Target: ChrR-like cupin domain-containing protein, from Pseudomonadota: MSDAPNMSEQIAGQGGMIPAHGLTAAIHIGESDLPFVDLGDGSKLQLLQVDLNQGLWVVRTKFAPGYKVDKHYHTGSVFAVTLEGSWYYKEYPDYVNTKGSYLYEPAHSVHTLTVSEDNEGETDVWFAIYGANINVDDDGNVIGIVDAQSILAAYQGLCEAQGLSSEKVIVLGAPT
Starting binder, a 64-residue minibinder: SYSDLYEKLRRVLEEMGVREEDIEELEREVERLKEENGGDDEISDEDFRRLVRLFARLLFGRRR

Predicted structure:
Amino acid sequence: MSDAPNMSEQIAGQGGMIPAHGLTAAIHIGESDLPFVDLGDGSKLQLLQVDLNQGLWVVRTKFAPGYKVDKHYHTGSVFAVTLEGSWYYKEYPDYVNTKGSYLYEPAHSVHTLTVSEDNEGETDVWFAIYGANINVDDDGNVIGIVDAQSILAAYQGLCEAQGLSSEKVIVLGAPT
Amino acid sequence: SYSDLYEKLRRVLEEMGVREEDIEELEREVERLKEENGGDDEISDEDFRRLVRLFARLLFGRRR
Repeated sequence: MSDAPNMSEQIAGQGGMIPAHGLTAAIHIGESDLPFVDLGDGSKLQLLQVDLNQGLWVVRTKFAPGYKVDKHYHTGSVFAVTLEGSWYYKEYPDYVNTKGSYLYEPAHSVHTLTVSEDNEGETDVWFAIYGANINVDDDGNVIGIVDAQSILAAYQGLCEAQGLSSEKVIVLGAPT
Repeated sequence: SYSDLYEKLRRVLEEMGVREEDIEELEREVERLKEENGGDDEISDEDFRRLVRLFARLLFGRRR
């Protein structure tokens, strides 16, 4: 660490008028910079970013027609943009997401993601997710938890097992 | 290969604190699928996907 402060350090030390950042530049990921890994259930995952301190995970997912997911709720907010195809929550069947749709999902709502068997191709969705997905059975018992740490471990492990690189995933919030 | 996939997936499960009995389930399924494939360690695409699905279920599942 240099004895001479840089501009960001000087400003932060003067009462935080501009918050100090750990990043010095914008980070760009092209579509081909990270692989989509098959999860074996009709979905494929591209992990773009995690922030382990905030519990943020940013993914792009591709769903086969007829894809089903267990009923779940989120402990934090979810933001989604649909890039291709169509999908909806079974609980809100009139709100069909198609290319260009934006979806905001508040914390603690229960949802069942649904992709029609009649879709003609994969459904491609970008998600930013805070917190965890809590998978539940019909009685409300927790049967699974997916969060930033576990999705990062899964993605890295699956990439390694296939000889693919995950090095470009943006990983924030590592202990300092 | 079946062996290579198992070793890499097992390491993830161990690092994430998955119960030993659940990790043993992965081991048993790998051995079962390899035996069904005639003992050849070269894994098929179908068996790869089946093992990845089991891995995800074990990693994300909460059975304690």
Nothing here has been measured in a lab: the structures are computed, and each effect is called from how a structure prediction model scores the interface.

Swapping in R to L at position 62 is predicted to leave the binder an equally good binder of the target. In the parent, R62 sits in the loop after the binder's third helix, where it rests against the target's V142 and pairs backbone to backbone with I143. L62 gives up both and only grazes the target's N135. Next door, the binder's F60 moves its backbone hydrogen bond from I145 to N135 and gains contact with A154, which may offset the loss. The parent stays as it was.

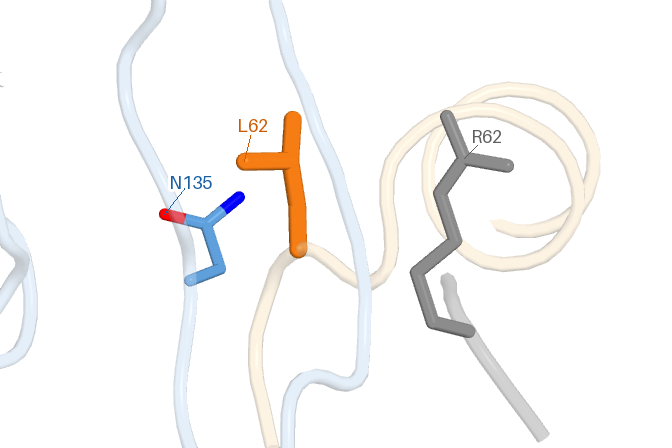
R to L at position 62 of the binder, with the old side chain in gray, the new one in orange and the target's N135 in blue. The close-ups each come from a single predicted structure, whose polar contacts are dashed; the text goes by what most predictions agree on, which may be fewer bonds.

F to V at position 48 is predicted to weaken binding to the target. F48, on the third helix, lies against the target's Q162. V48 has no lasting contact with the target, and R62 also loses its touch on V142. The likely reason is size: valine is much smaller than phenylalanine and seems to fall short of Q162. The parent is kept.

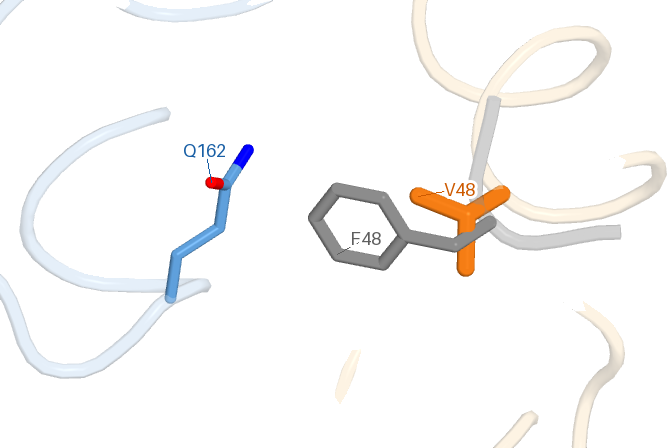
F to V at position 48, near the target's Q162.

When you put R to K at position 49 and R to P at position 62 into the binder together, predicted affinity for the target holds. R49, on the third helix, sits beside the target's D38, and K49 forms a salt bridge with that same residue. P62 trades the backbone pairing with I143 for side-chain contact with it. Lysine keeps the positive charge that suits D38, which probably helps this pair of mutations pass without harm. The parent does not change.

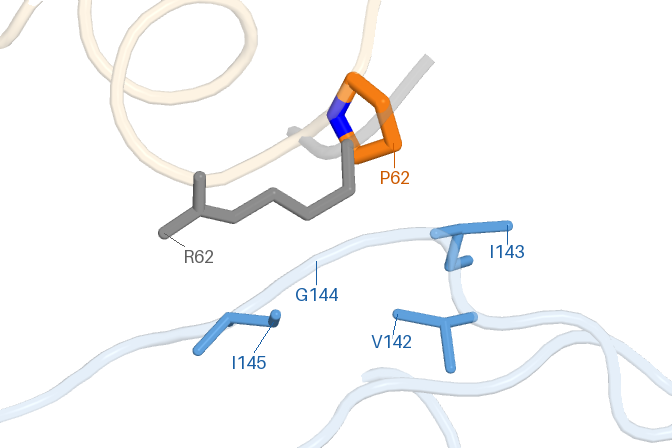
R to P at position 62, with the target's V142, I143, G144 and I145.

Predicted binding after F to Y at position 55 and R to Y at position 62 is much weaker. F55 faces the target's A154 and L158 from the third helix, and Y55 touches the same two residues. Y62 likewise keeps the old contacts with V142 and I143. The contact list therefore does not explain the drop. One possibility is that tyrosine's added hydroxyl is unwelcome against the nonpolar A154 and L158, but the two mutations arrive together and cannot be separated. The parent remains in place.

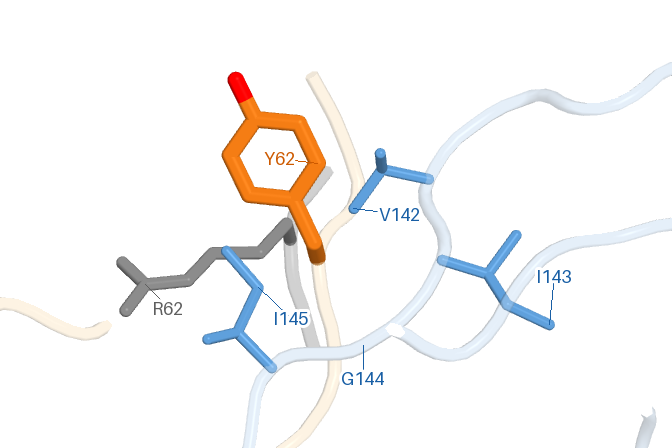
R to Y at position 62, with the target's V142, I143, G144 and I145.

Binding with F to V at position 55 worsens by a large margin in the prediction. Here position 55 changes alone. V55 loses A154 and just brushes L158, and the whole binder shifts on the target: K8 lets go of E160, V12 moves from A153 to G157, and M16 leaves Q149. The smaller side chain probably leaves the nonpolar patch around A154 and L158 poorly filled. The parent is retained.

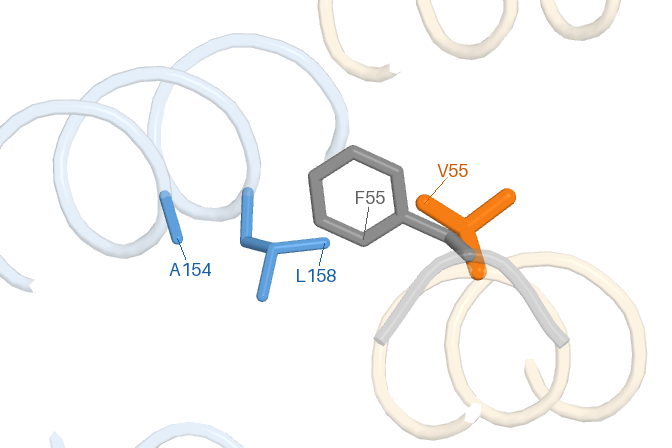
F to V at position 55, with the target's A154 and L158.

Swapping in R to H at position 49 is predicted to leave the binder a weaker binder of the target. H49 still touches D38, as R49 does, and F60 even gains contact with A154, so lost contact is not the explanation. Charge may be: histidine is mostly uncharged at neutral pH, whereas arginine is reliably positive beside the acidic D38. The parent carries on unchanged.

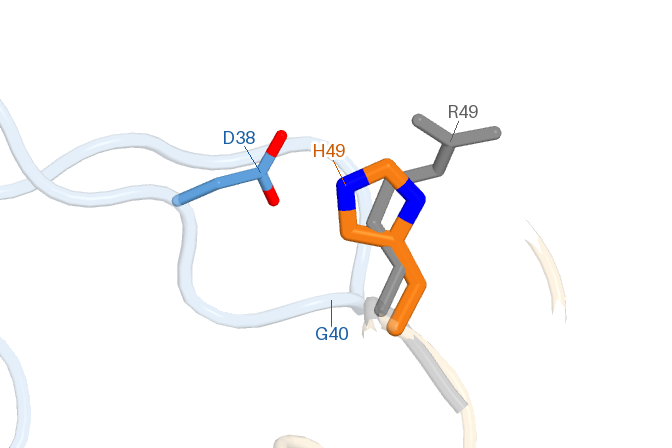
R to H at position 49, near the target's D38 and G40.

F to E at position 60 is predicted to leave binding to the target unchanged. F60, near the end of the third helix, pairs its backbone with the target's I145 and lays its ring on V146, S150 and I151. E60 keeps the backbone pairing and the contact with V146, adds G144, and forms a hydrogen bond to N135. R62, however, loses both its contacts. Glutamate's polar side chain finds a polar partner in N135, which may make up for the lost ring. The parent stands.

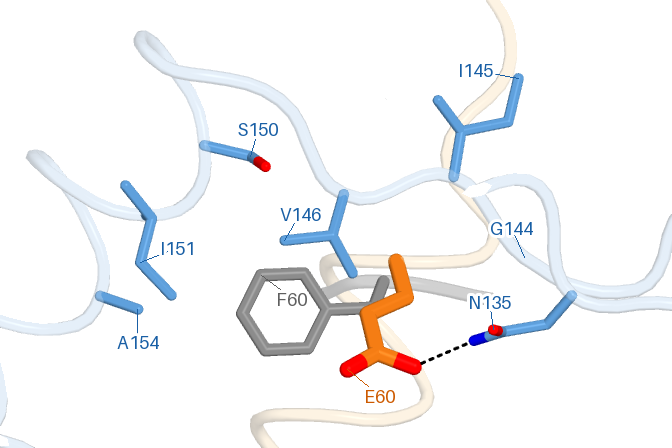
F to E at position 60, with target residues including N135, G144, I145 and V146.

When you put V to L at position 52 into the binder, predicted affinity for the target falls sharply. V52, on the third helix, sits snugly against the target's L39 and L158. L52 reaches D38, L39, L158 and Q162, but only glancingly, while R49 loses D38 and R62 loses V142. The extra bulk of leucine probably does not fit this spot. The parent is not replaced.

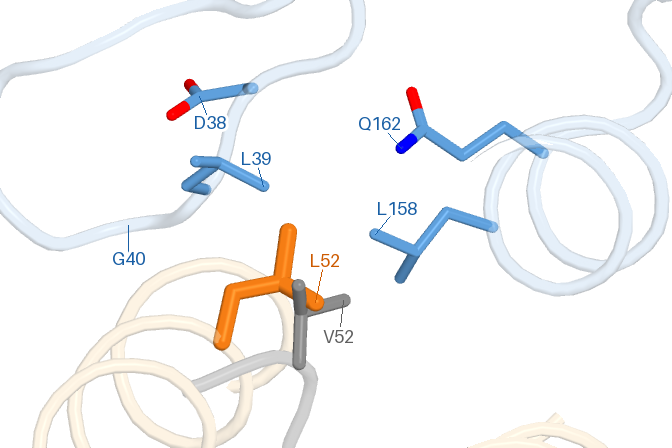
V to L at position 52, with the target's D38, L39, G40, L158 and Q162.

Predicted binding after R to F at position 49 and R to W at position 53 is much weaker. In the parent, R49 sits by D38 and R53, one helical turn further on, lies against G40. With both arginines replaced by aromatic side chains, the model no longer places the binder with any confidence, so there are no contacts worth interpreting. Losing two positive charges near the acidic D38 and D41 may contribute, though the share of each mutation is unknown. The parent holds its place.

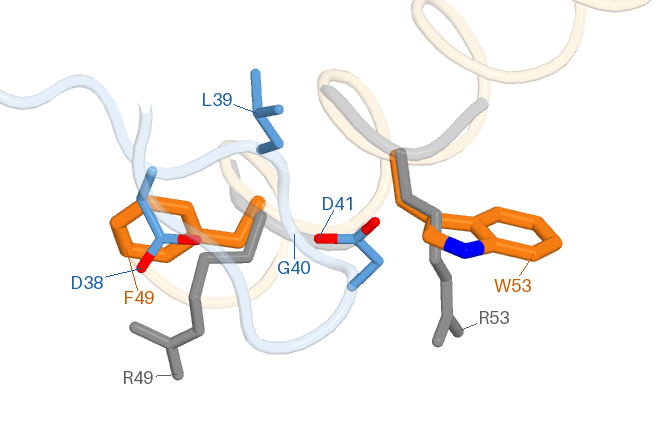
R to F at position 49 and R to W at position 53, with the target's D38, L39, G40 and D41.

Binding with K to R at position 8 and R to M at position 53 worsens by a large margin in the prediction. K8, on the binder's first helix, rests on the target's E160 and A161. R8 forms a salt bridge with E160 but leaves A161, and M53 still touches G40. Elsewhere R49 loses D38 and R62 loses V142. The new salt bridge evidently does not rescue the pair, and which mutation does the damage is unresolved. The parent stays.

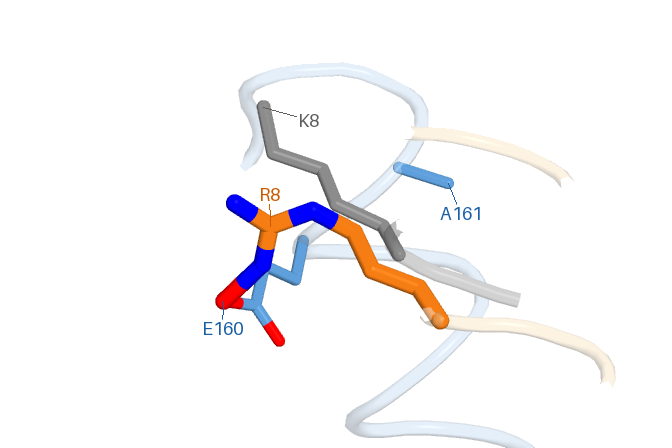
K to R at position 8, with the target's E160 and A161.

Swapping in K to I at position 8 is predicted to leave the binder a stronger binder of the target. I8 keeps K8's contacts with E160 and A161 and adds G157, although R62 loses V142. Isoleucine's nonpolar side chain probably suits the small, uncharged surface of G157 and A161 better than a charged lysine does. This variant becomes the new parent.

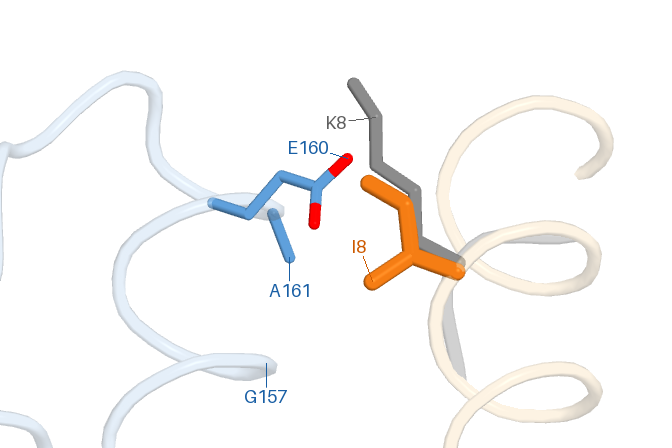
K to I at position 8, with the target's G157, E160 and A161.

M to Q at position 16 is predicted to leave binding to the target unchanged. M16, on the first helix, covers the target's Q149, S150 and A153, while Q16 keeps only A153. R62 regains V142, which may be part of why the loss costs so little. The parent, now carrying I8, is kept.

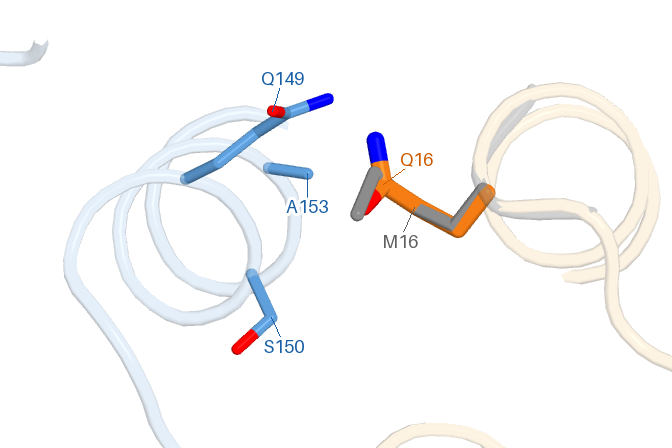
M to Q at position 16, with the target's Q149, S150 and A153.

When you put R to P at position 62 into the binder, predicted affinity for the target holds. In this parent R62 has only its backbone pairing with I143. P62 gives that up and sets its side chain against the same residue, an exchange that looks roughly even. The parent does not move.

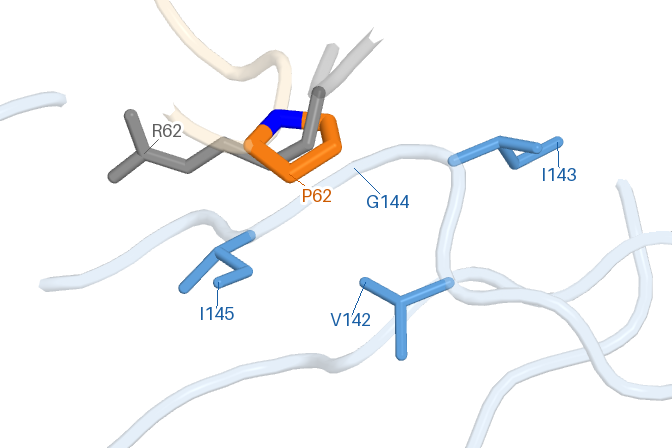
R to P at position 62 in the parent carrying I8, with the target's V142, I143, G144 and I145.

Predicted binding after A to L at position 56 and R to P at position 62 is stronger. A56, on the third helix, has no lasting contact with the target, whereas L56 reaches L39. P62 now touches both V142 and I143. Since R to P at position 62 makes no difference alone in this same parent, the gain points to L56, or to the two working together. A larger nonpolar side chain meeting the nonpolar L39 is a reasonable explanation. This variant becomes the parent.

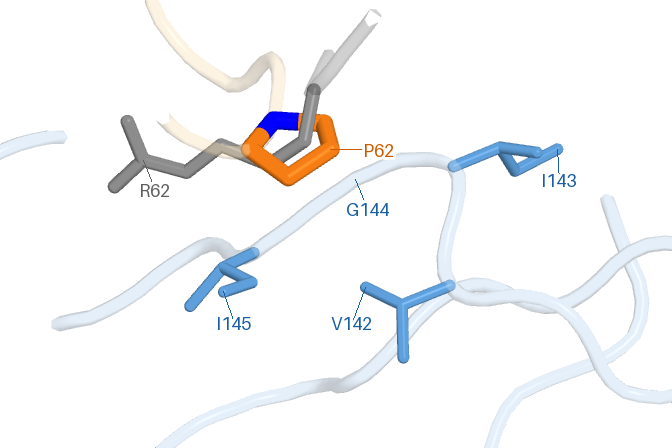
R to P at position 62, made together with A to L at position 56, with the target's V142, I143, G144 and I145.

Binding with V to P at position 52 and R to F at position 53 worsens by a large margin in the prediction. P52 keeps L158 but loses L39. In this parent R53's side chain hydrogen bonds to the backbone of G40, and F53 merely skims L39, G40 and D41. I8 also loses G157, and R49 its salt bridge with D38. Proline tends to disrupt a helix, which could account for such widespread losses, but the two mutations are not separated. The parent is unchanged.

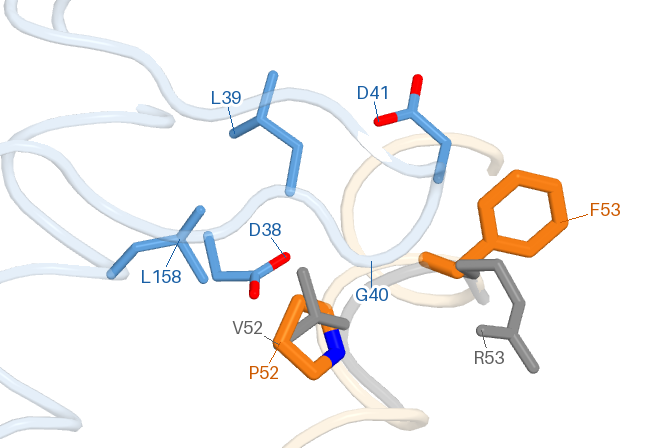
V to P at position 52 and R to F at position 53, with the target's D38, L39, G40, D41 and L158.

Swapping in S to G at position 1 is predicted to leave the binder a stronger binder of the target. Position 1 is in the loop at the start of the chain, and neither S1 nor G1 has a lasting contact with the target. The contacts offer no reason for the gain, so it is best treated with caution. This variant is carried forward.

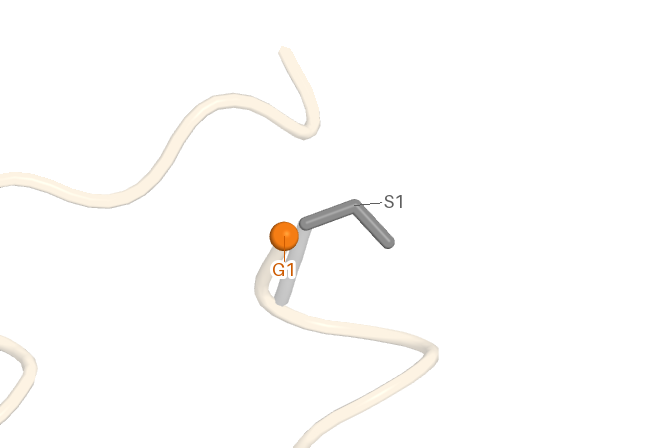
S to G at position 1, where no target residue is close enough to be drawn.

That last variant is the best design overall, combining S1G, K8I, A56L and R62P, and it is predicted to bind far better than the starting binder.
Final binder: GYSDLYEILRRVLEEMGVREEDIEELEREVERLKEENGGDDEISDEDFRRLVRLFLRLLFGPRR

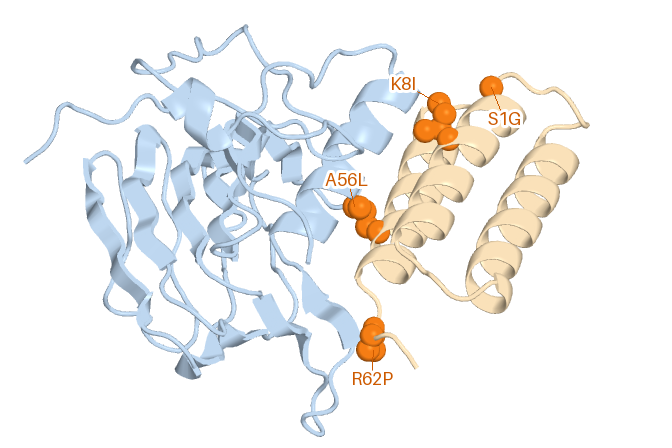
The whole final complex, with the target in pale blue, the binder in pale orange and the side chains that differ from the start as orange spheres.

For this target, the predictions favor a binder whose third helix carries a nonpolar face. Position 55 wants phenylalanine against A154 and L158: valine is clearly poor there, and tyrosine is suspect, though tested only with a second mutation. Position 52 wants valine, since leucine does badly and proline fails in company. Position 48 favors the larger phenylalanine over valine, and position 56 appears to reward leucine near L39.

Beside D38 and G40, keep the positive charge. At position 49 lysine seems tolerable and histidine is worse. At position 53 every replacement of arginine comes out far worse, but always alongside another mutation, so keeping it is the cautious choice. On the first helix, position 8 prefers nonpolar isoleucine to lysine, even with E160 close by, while position 16 accepts methionine or glutamine.

The end of the chain is more forgiving. Position 60 takes phenylalanine or glutamate, and position 62 takes arginine, leucine or proline. Above all, avoid shrinking F55, enlarging V52, or trading the arginines at 49 and 53 for aromatic side chains.